An antibody Fv against a Kocuria ImmA/IrrE family metallo-endopeptidase

The surface this antibody covers on its target, an ImmA/IrrE family metallo-endopeptidase from Kocuria, is mostly helical, with aromatic and aliphatic side chains lying among charged ones and a short loop between two of the helices. All the structures and binding effects here come from computational prediction, and none from measurement.

Target: MFDPLALAGKHGILMQCAPLRASGGCTDGQRVWLDEHLTDLEARCALTHEIVNISRGYDRHQLAAMDDLVRAQTAWLLVPPEAITKHVGSQLDEWHLAQELGVTERMLVDRLHFASAVELQALREAGVLGWVAC

Starting Fv: VH: QVQLVQSGAEVKKPGASVKVSCKASGYTFTNYYIHWVRQAPGQGLEWMGYIIPYLGAASYHQNFKDRVTMTRDTSISTAYMELSRLRSDDTAVYYCARNLGPFALFFAMGIWGQGTTVTVSS VL: DIVMSQSPSSLSASVGDRVTITCKSSQSLYSRKYSNNGLAWYQQKPGKSPKLLIYWASNRASGVPDRFSGSGSGTDFTLTISSLQPEDFATYYCQQQGEYSTFGQGTKLEIK

Computed backbone of the complex, before any changes:
Amino acid sequence: MFDPLALAGKHGILMQCAPLRASGGCTDGQRVWLDEHLTDLEARCALTHEIVNISRGYDRHQLAAMDDLVRAQTAWLLVPPEAITKHVGSQLDEWHLAQELGVTERMLVDRLHFASAVELQALREAGVLGWVAC
Amino acid sequence: QVQLVQSGAEVKKPGASVKVSCKASGYTFTNYYIHWVRQAPGQGLEWMGYIIPYLGAASYHQNFKDRVTMTRDTSISTAYMELSRLRSDDTAVYYCARNLGPFALFFAMGIWGQGTTVTVSS
Amino acid sequence: DIVMSQSPSSLSASVGDRVTITCKSSQSLYSRKYSNNGLAWYQQKPGKSPKLLIYWASNRASGVPDRFSGSGSGTDFTLTISSLQPEDFATYYCQQQGEYSTFGQGTKLEIK
């Protein structure tokens, strides 16, 4: 399982908690602040997001296009192909799949949002994500 | 170091098939899409399609979809492109190329194989 | 298919010149999903594989010199080389990057 704490330590990224209003985490390019009320899964996702932001050349005037790049790479790091292949045939709904993958539901939604149409179709055919008819 | 190494040059007759291999090293093969691109002598680049290695799913350009098959063997980190019913105008250098990063977001081709020359002549 | 048209088809220039190459697509390359334009640029020297220069219209790939820059949006895109070096004489291709891709026909940059 991907470990963002180990990655932060390897790259000398300093971390601290803070009361953040608008987000689960933020960075100045060298330090990461995480909101003090995050669950463990939320913190794992938020820390990964800020490490990716730093690695892509943090810019305090971040454009919307840069945010999508950071979100997509974050989702892939947390939900790589090797994690997904363990759930072939599972037919799990999104909530149960997110729990099995060790990510927030929002992070799984991002992973699927940034997947190609060919990938999404193949995942449905392999039974990784169950079809829910309402 | 990230590398794609392709199989050697091939000479084929019209009507035959060719299967080109592309062996990946220096990264996790299943994490990145592999494209196939060809270039006829003196001509530009022509995109043929891609494969998603961890799923085996492929997407083909319309011009090739009835003659091309893209496969992989994850146990040896190798992608394959097979083109059937060869014609003289299939004479080209065939490249494999890896996405710059994962997903559709990074469909730019960041790492290229050395190319495989396929000559189709009677 | 989206048609990618490059201009000029060939160009002669001297070391130190500023060079621009344009790429025009038959449809907008703006992706609402990614809030950006799916356009890449490649350099290819004779007998060599292509090399990625620019992705998402304006992002330089790792190891690409600062003299290369990309700009544009929608249907009109430009690759600029701010001060041409001897190693920059090559053929340049634009590409509609995405799940279904096409390349421009190429622009050959030659020494004057």

Binder residues are marked HC (heavy chain) or LC (light chain) and numbered sequentially along each chain. Each variant is built on and compared with the running best, initially the starting Fv.

We begin with LC p.Asn36Met in CDR-L1, where the asparagine rests against target Ala65. The takeaway is that predicted binding holds steady. Methionine keeps that contact and also reaches target Leu69, apparently to little benefit, so the asparagine stays.

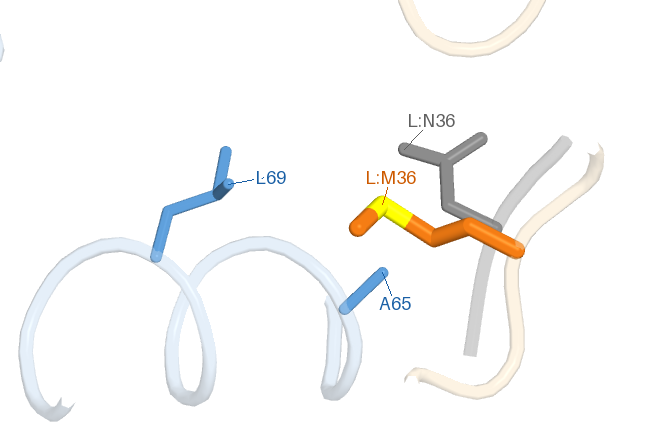
LC p.Asn36Met with target Ala65 and Leu69, showing the old side chain in gray, the new one in orange and target residues in blue. The close-ups each come from a single predicted structure, whose polar contacts are dashed; the description keeps to bonds found in a majority of the models.

HC p.Phe106Asp replaces a CDR-H3 ring that lies on target Leu69. Introducing it leaves predicted affinity about the same. Aspartate still touches Leu69 and forms a salt bridge with target Arg56. Nearby packing grows, but other contacts go, including the hydrogen bond from HC Tyr33 to target Glu119. Gains and losses may cancel, and the change is not kept.

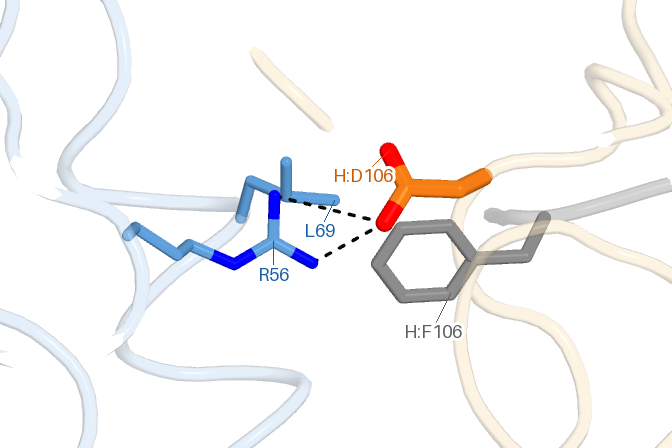
HC p.Phe106Asp with target Arg56 and Leu69.

HC p.Tyr33Lys changes a CDR-H1 tyrosine that leans on target Ser116 and hydrogen-bonds to both Ser116 and Glu119. If we introduce it, we see far looser predicted binding. The Fv no longer has a reliable placement on the target. A positive charge might seem to suit Glu119, but flexible lysine probably cannot replace a hydroxyl held in position by a rigid ring.

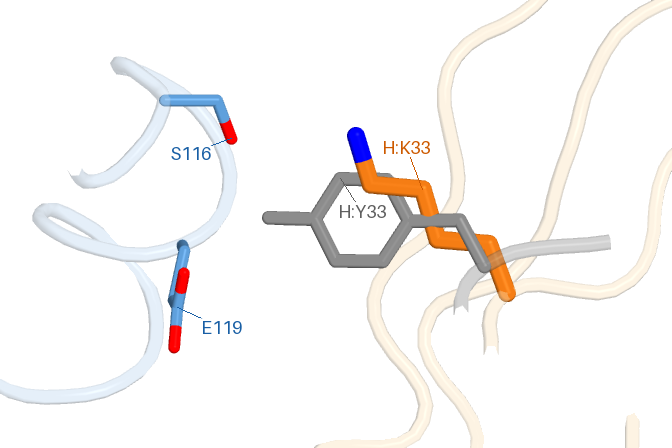
HC p.Tyr33Lys with target Ser116 and Glu119.

HC p.Tyr54Met falls in CDR-H2, where the tyrosine sits against target Pro81, Thr85, Glu119 and Leu123 and hydrogen-bonds to Glu119. The change appears to impair modelled binding severely. No dependable complex emerges to inspect, though methionine lacks both ring and hydroxyl, and either loss could matter.

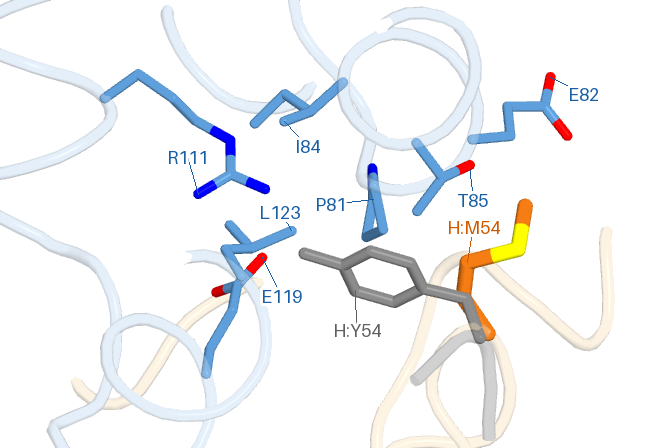
HC p.Tyr54Met with target residues including Pro81, Thr85, Glu119 and Leu123.

HC p.Tyr33Asp returns to the tyrosine that links target Ser116 and Glu119. This substitution greatly reduces predicted affinity and leaves the docking uncertain. Aspartate may repel Glu119, but since lysine also fares badly, losing the tyrosine's shape and hydrogen bonds is the likelier common cause.

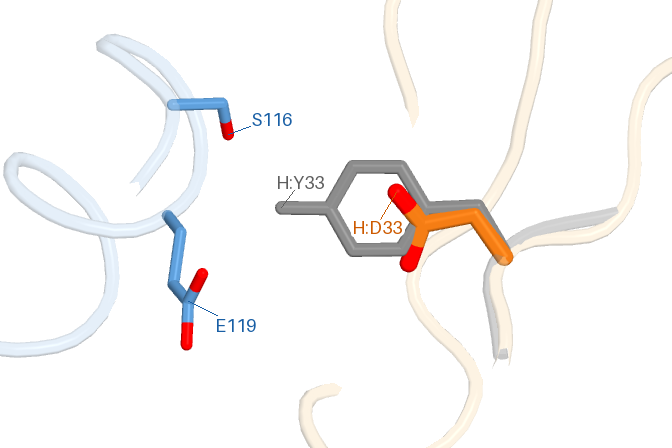
HC p.Tyr33Asp, laid onto the earlier design's pose, with target Ser116 and Glu119.

LC p.Ser35Leu replaces a CDR-L1 serine that hydrogen-bonds to target Asp68. The computed verdict is essentially unchanged binding. Leucine only grazes target Ala65 and Asp68, and LC Lys33 loses its packing against target Phe114. The serine's hydrogen bond seems dispensable, but with no gain the serine stays.

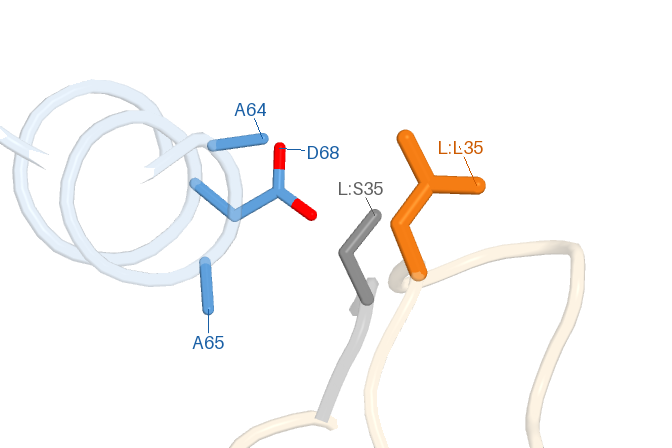
LC p.Ser35Leu with target Ala64, Ala65 and Asp68.

HC p.Ile52Pro alters a CDR-H2 residue nestled against target Val118 and Glu119. Here the takeaway is that predicted binding deteriorates sharply. No convincing bound arrangement remains. Proline may give up the isoleucine's packing, or bend the loop that also carries HC Tyr54 and Leu55.

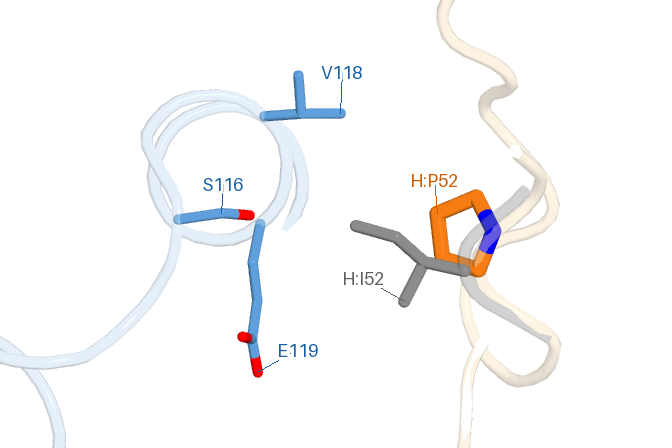
HC p.Ile52Pro, laid onto the earlier design's pose, with target Ser116, Val118 and Glu119.

HC p.Ser59Tyr enlarges a CDR-H2 residue that just brushes target Val118. Putting it into the binder keeps expected affinity roughly level. The ring now packs against Val118, but contacts shift elsewhere: HC Phe103 trades target Arg111 for Gln73, HC Leu105 comes off target Leu69, and LC Glu99 comes off target Ser116. These shifts may offset the gain, and the change is not carried forward.

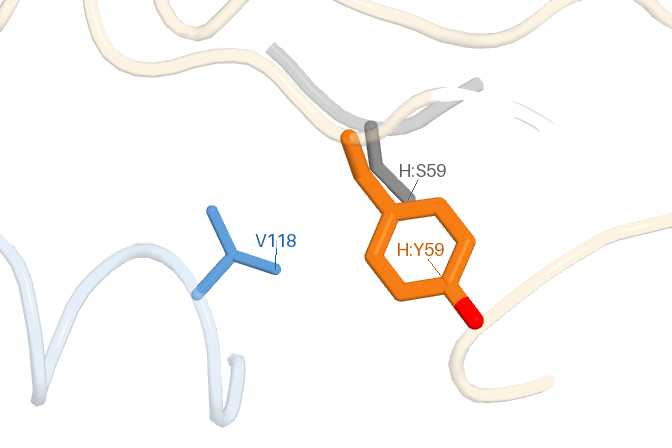
HC p.Ser59Tyr with target Val118.

HC p.Tyr32Phe takes the hydroxyl from a CDR-H1 residue in glancing contact with target Trp76. If we make this change, we see steady predicted binding. Phenylalanine has no consistent contact with the target, which suggests a peripheral position. The running best is still the starting Fv.

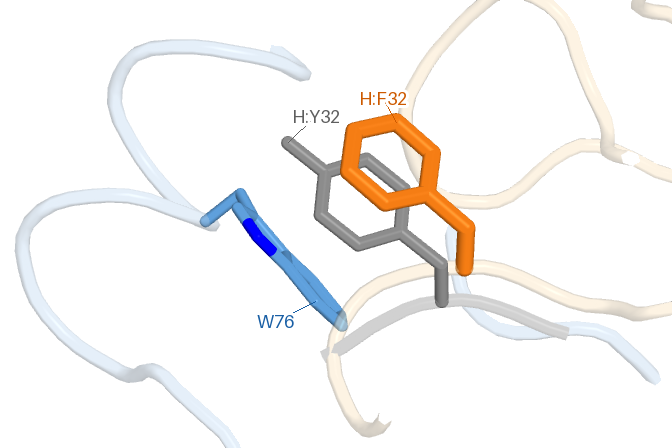
HC p.Tyr32Phe with target Trp76.

HC p.Tyr54Arg/LC p.Ser35Gly changes both the tyrosine bonded to target Glu119 and the serine bonded to target Asp68. The pair appears to weaken predicted binding greatly, and no trustworthy pose results. Neither change is isolated, although the earlier single changes at these positions make the loss of the tyrosine the stronger suspect.

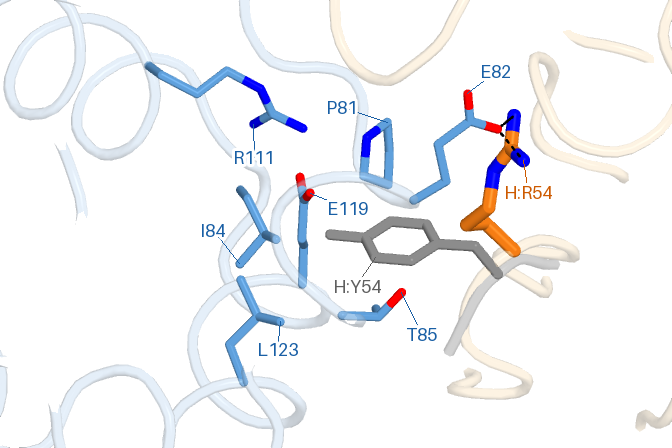
HC p.Tyr54Arg with target residues including Pro81, Thr85, Glu119 and Leu123.

HC p.Ala104Pro lies in CDR-H3, where the alanine touches target Ser116. The substitution enhances predicted affinity, and this variant becomes the running best. Proline contacts both Ala115 and Ser116 in the target's short loop. Its ring probably fits that surface more fully, and it may also steady CDR-H3 in its bound shape.

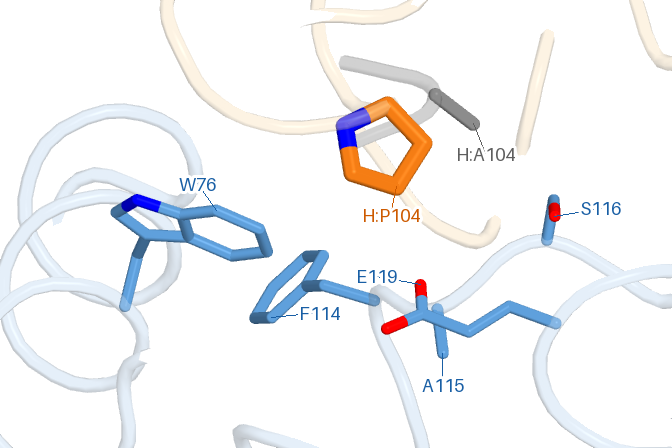
HC p.Ala104Pro with target Trp76, Phe114, Ala115, Ser116 and Glu119.

On this background, HC p.Tyr54Phe removes only the hydroxyl from the tyrosine, which packs against target Pro81, Thr85 and Glu119 and still hydrogen-bonds to Glu119. The verdict is greatly reduced predicted binding. The Fv cannot be placed with confidence even though the ring remains, which points to the hydroxyl and its bond to Glu119 as important.

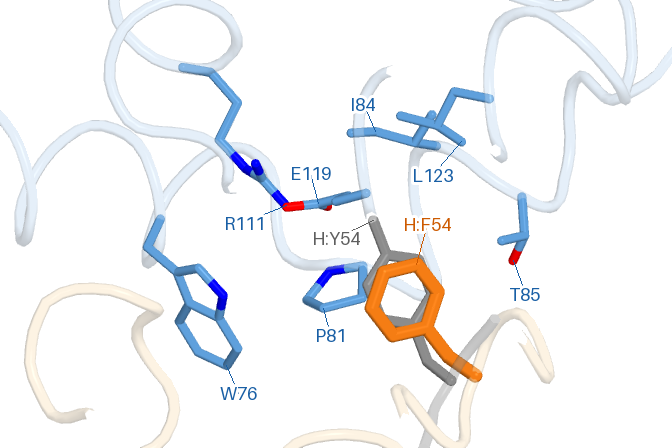
HC p.Tyr54Phe with target residues including Pro81, Ile84, Thr85 and Glu119.

HC p.Tyr54Leu puts a branched aliphatic side chain at the same site beside target Pro81, Thr85 and Glu119. The takeaway is that modelled binding falls steeply, with no well-defined complex. As with methionine and phenylalanine, hydrophobic bulk seems unable to stand in for a ring that presents a hydroxyl.

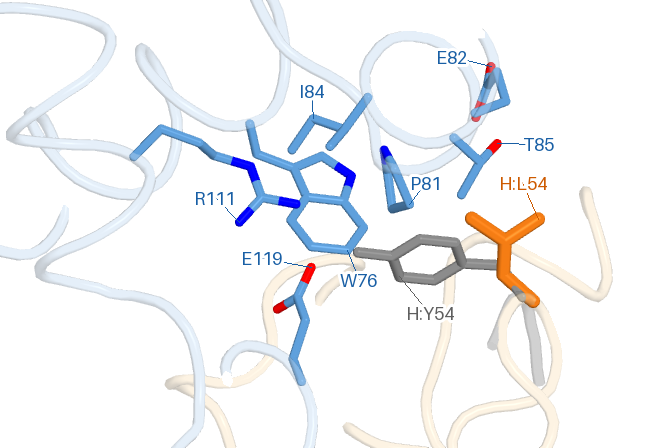
HC p.Tyr54Leu with target residues including Pro81, Ile84, Thr85 and Glu119.

HC p.Leu55His changes the neighboring CDR-H2 leucine, which lies along target Glu119, Ala122 and Leu123. Introducing it lowers predicted affinity drastically. The pose is too uncertain to give new contacts, but a flat, polar imidazole is plausibly a poor match for this largely nonpolar patch of helix.

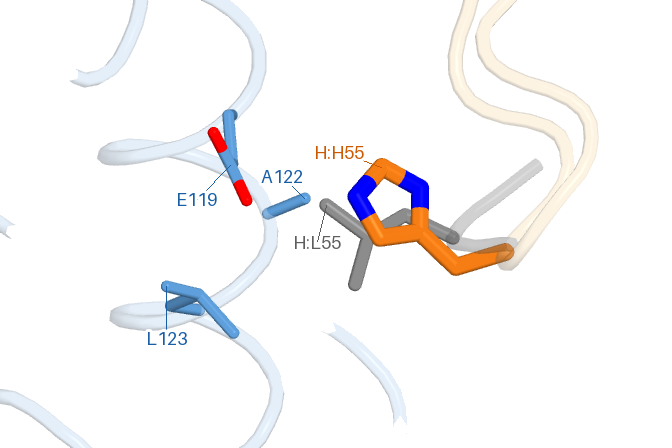
HC p.Leu55His with target Glu119, Ala122 and Leu123.

HC p.Thr30Val/LC p.Lys33Tyr pairs changes in CDR-H1 and CDR-L1. The threonine scarcely reaches target Pro81, while the lysine lies against target His113 and Phe114 and hydrogen-bonds to the backbone of His113 and Ala115. If we introduce both, we see much looser predicted binding, with no settled placement. A lysine amine suits the free carbonyls at a helix end, so its loss may be the cause, but the two changes cannot be separated.

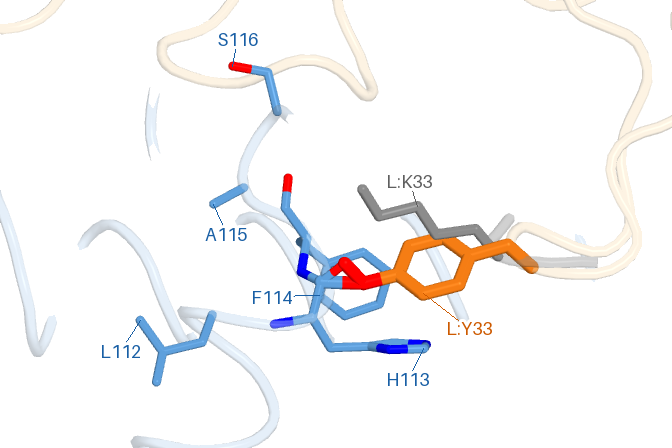
LC p.Lys33Tyr with target Leu112, His113, Phe114, Ala115 and Ser116.

HC p.Leu105Tyr replaces a CDR-H3 leucine resting on target Leu69. It appears to improve predicted binding and joins HC Pro104 in the running best. Tyrosine rests on the same target residue, so the contacts do not explain the gain.

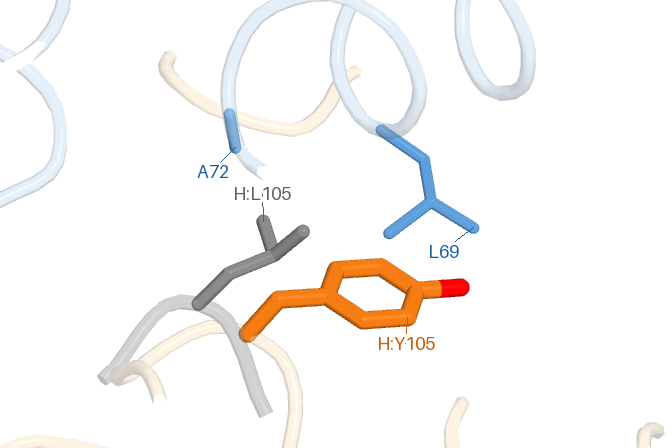
HC p.Leu105Tyr with target Leu69 and Ala72.

HC p.Asn31Tyr/LC p.Ser35Arg changes a CDR-H1 asparagine touching target Trp76 and the CDR-L1 serine bonded to target Asp68. The double substitution enhances predicted affinity and is kept. Tyrosine spreads across target Trp76, Pro81 and Glu82 and hydrogen-bonds to Glu82. Arginine forms a salt bridge with Asp68, lies against target Ala64 and hydrogen-bonds to its backbone, while HC Pro104 loses contact with target Ala115. Both longer side chains reach acidic partners, so either or both could account for the gain.

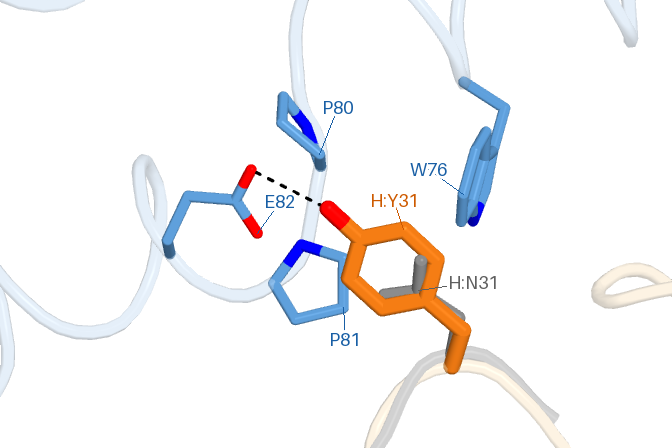
HC p.Asn31Tyr with target Trp76, Pro80, Pro81 and Glu82.

The best design overall carries HC p.Asn31Tyr/HC p.Ala104Pro/HC p.Leu105Tyr/LC p.Ser35Arg. It is predicted to bind far better than the starting Fv, although its interface is modelled with only moderate confidence.

Final Fv: VH: QVQLVQSGAEVKKPGASVKVSCKASGYTFTYYYIHWVRQAPGQGLEWMGYIIPYLGAASYHQNFKDRVTMTRDTSISTAYMELSRLRSDDTAVYYCARNLGPFPYFFAMGIWGQGTTVTVSS VL: DIVMSQSPSSLSASVGDRVTITCKSSQSLYSRKYRNNGLAWYQQKPGKSPKLLIYWASNRASGVPDRFSGSGSGTDFTLTISSLQPEDFATYYCQQQGEYSTFGQGTKLEIK

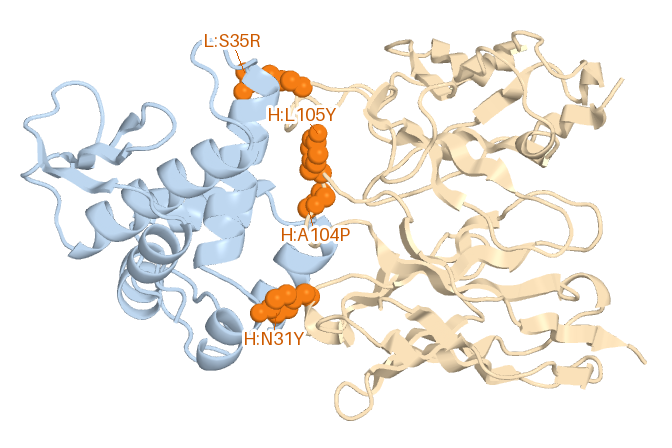
The whole final complex, with the target in pale blue, the binder in pale orange and the side chains that differ from the start as orange spheres.

What the predictions favor is, first, an intact grip on the target from Ser116 to Leu123. That means tyrosines at HC 33 and HC 54 hydrogen-bonding to target Glu119, with aliphatic HC Ile52 and Leu55 packed alongside. In CDR-H3 they favor proline at HC 104 against the target's short loop and tyrosine at HC 105 over target Leu69. Tyrosine at HC 31 and arginine at LC 35, facing target Glu82 and Asp68 respectively, are favored as a pair. LC Lys33 is probably worth keeping for its hold on the target backbone, though that evidence also comes from a double change.

The predictions argue against a charged residue at HC 33, any of the tested replacements for HC Tyr54 (even phenylalanine), proline at HC 52 and histidine at HC 55. HC 32, HC 59, HC 106 and LC 36 each tolerate the one change tried, but an added contact at the last three is not enough to improve predicted binding.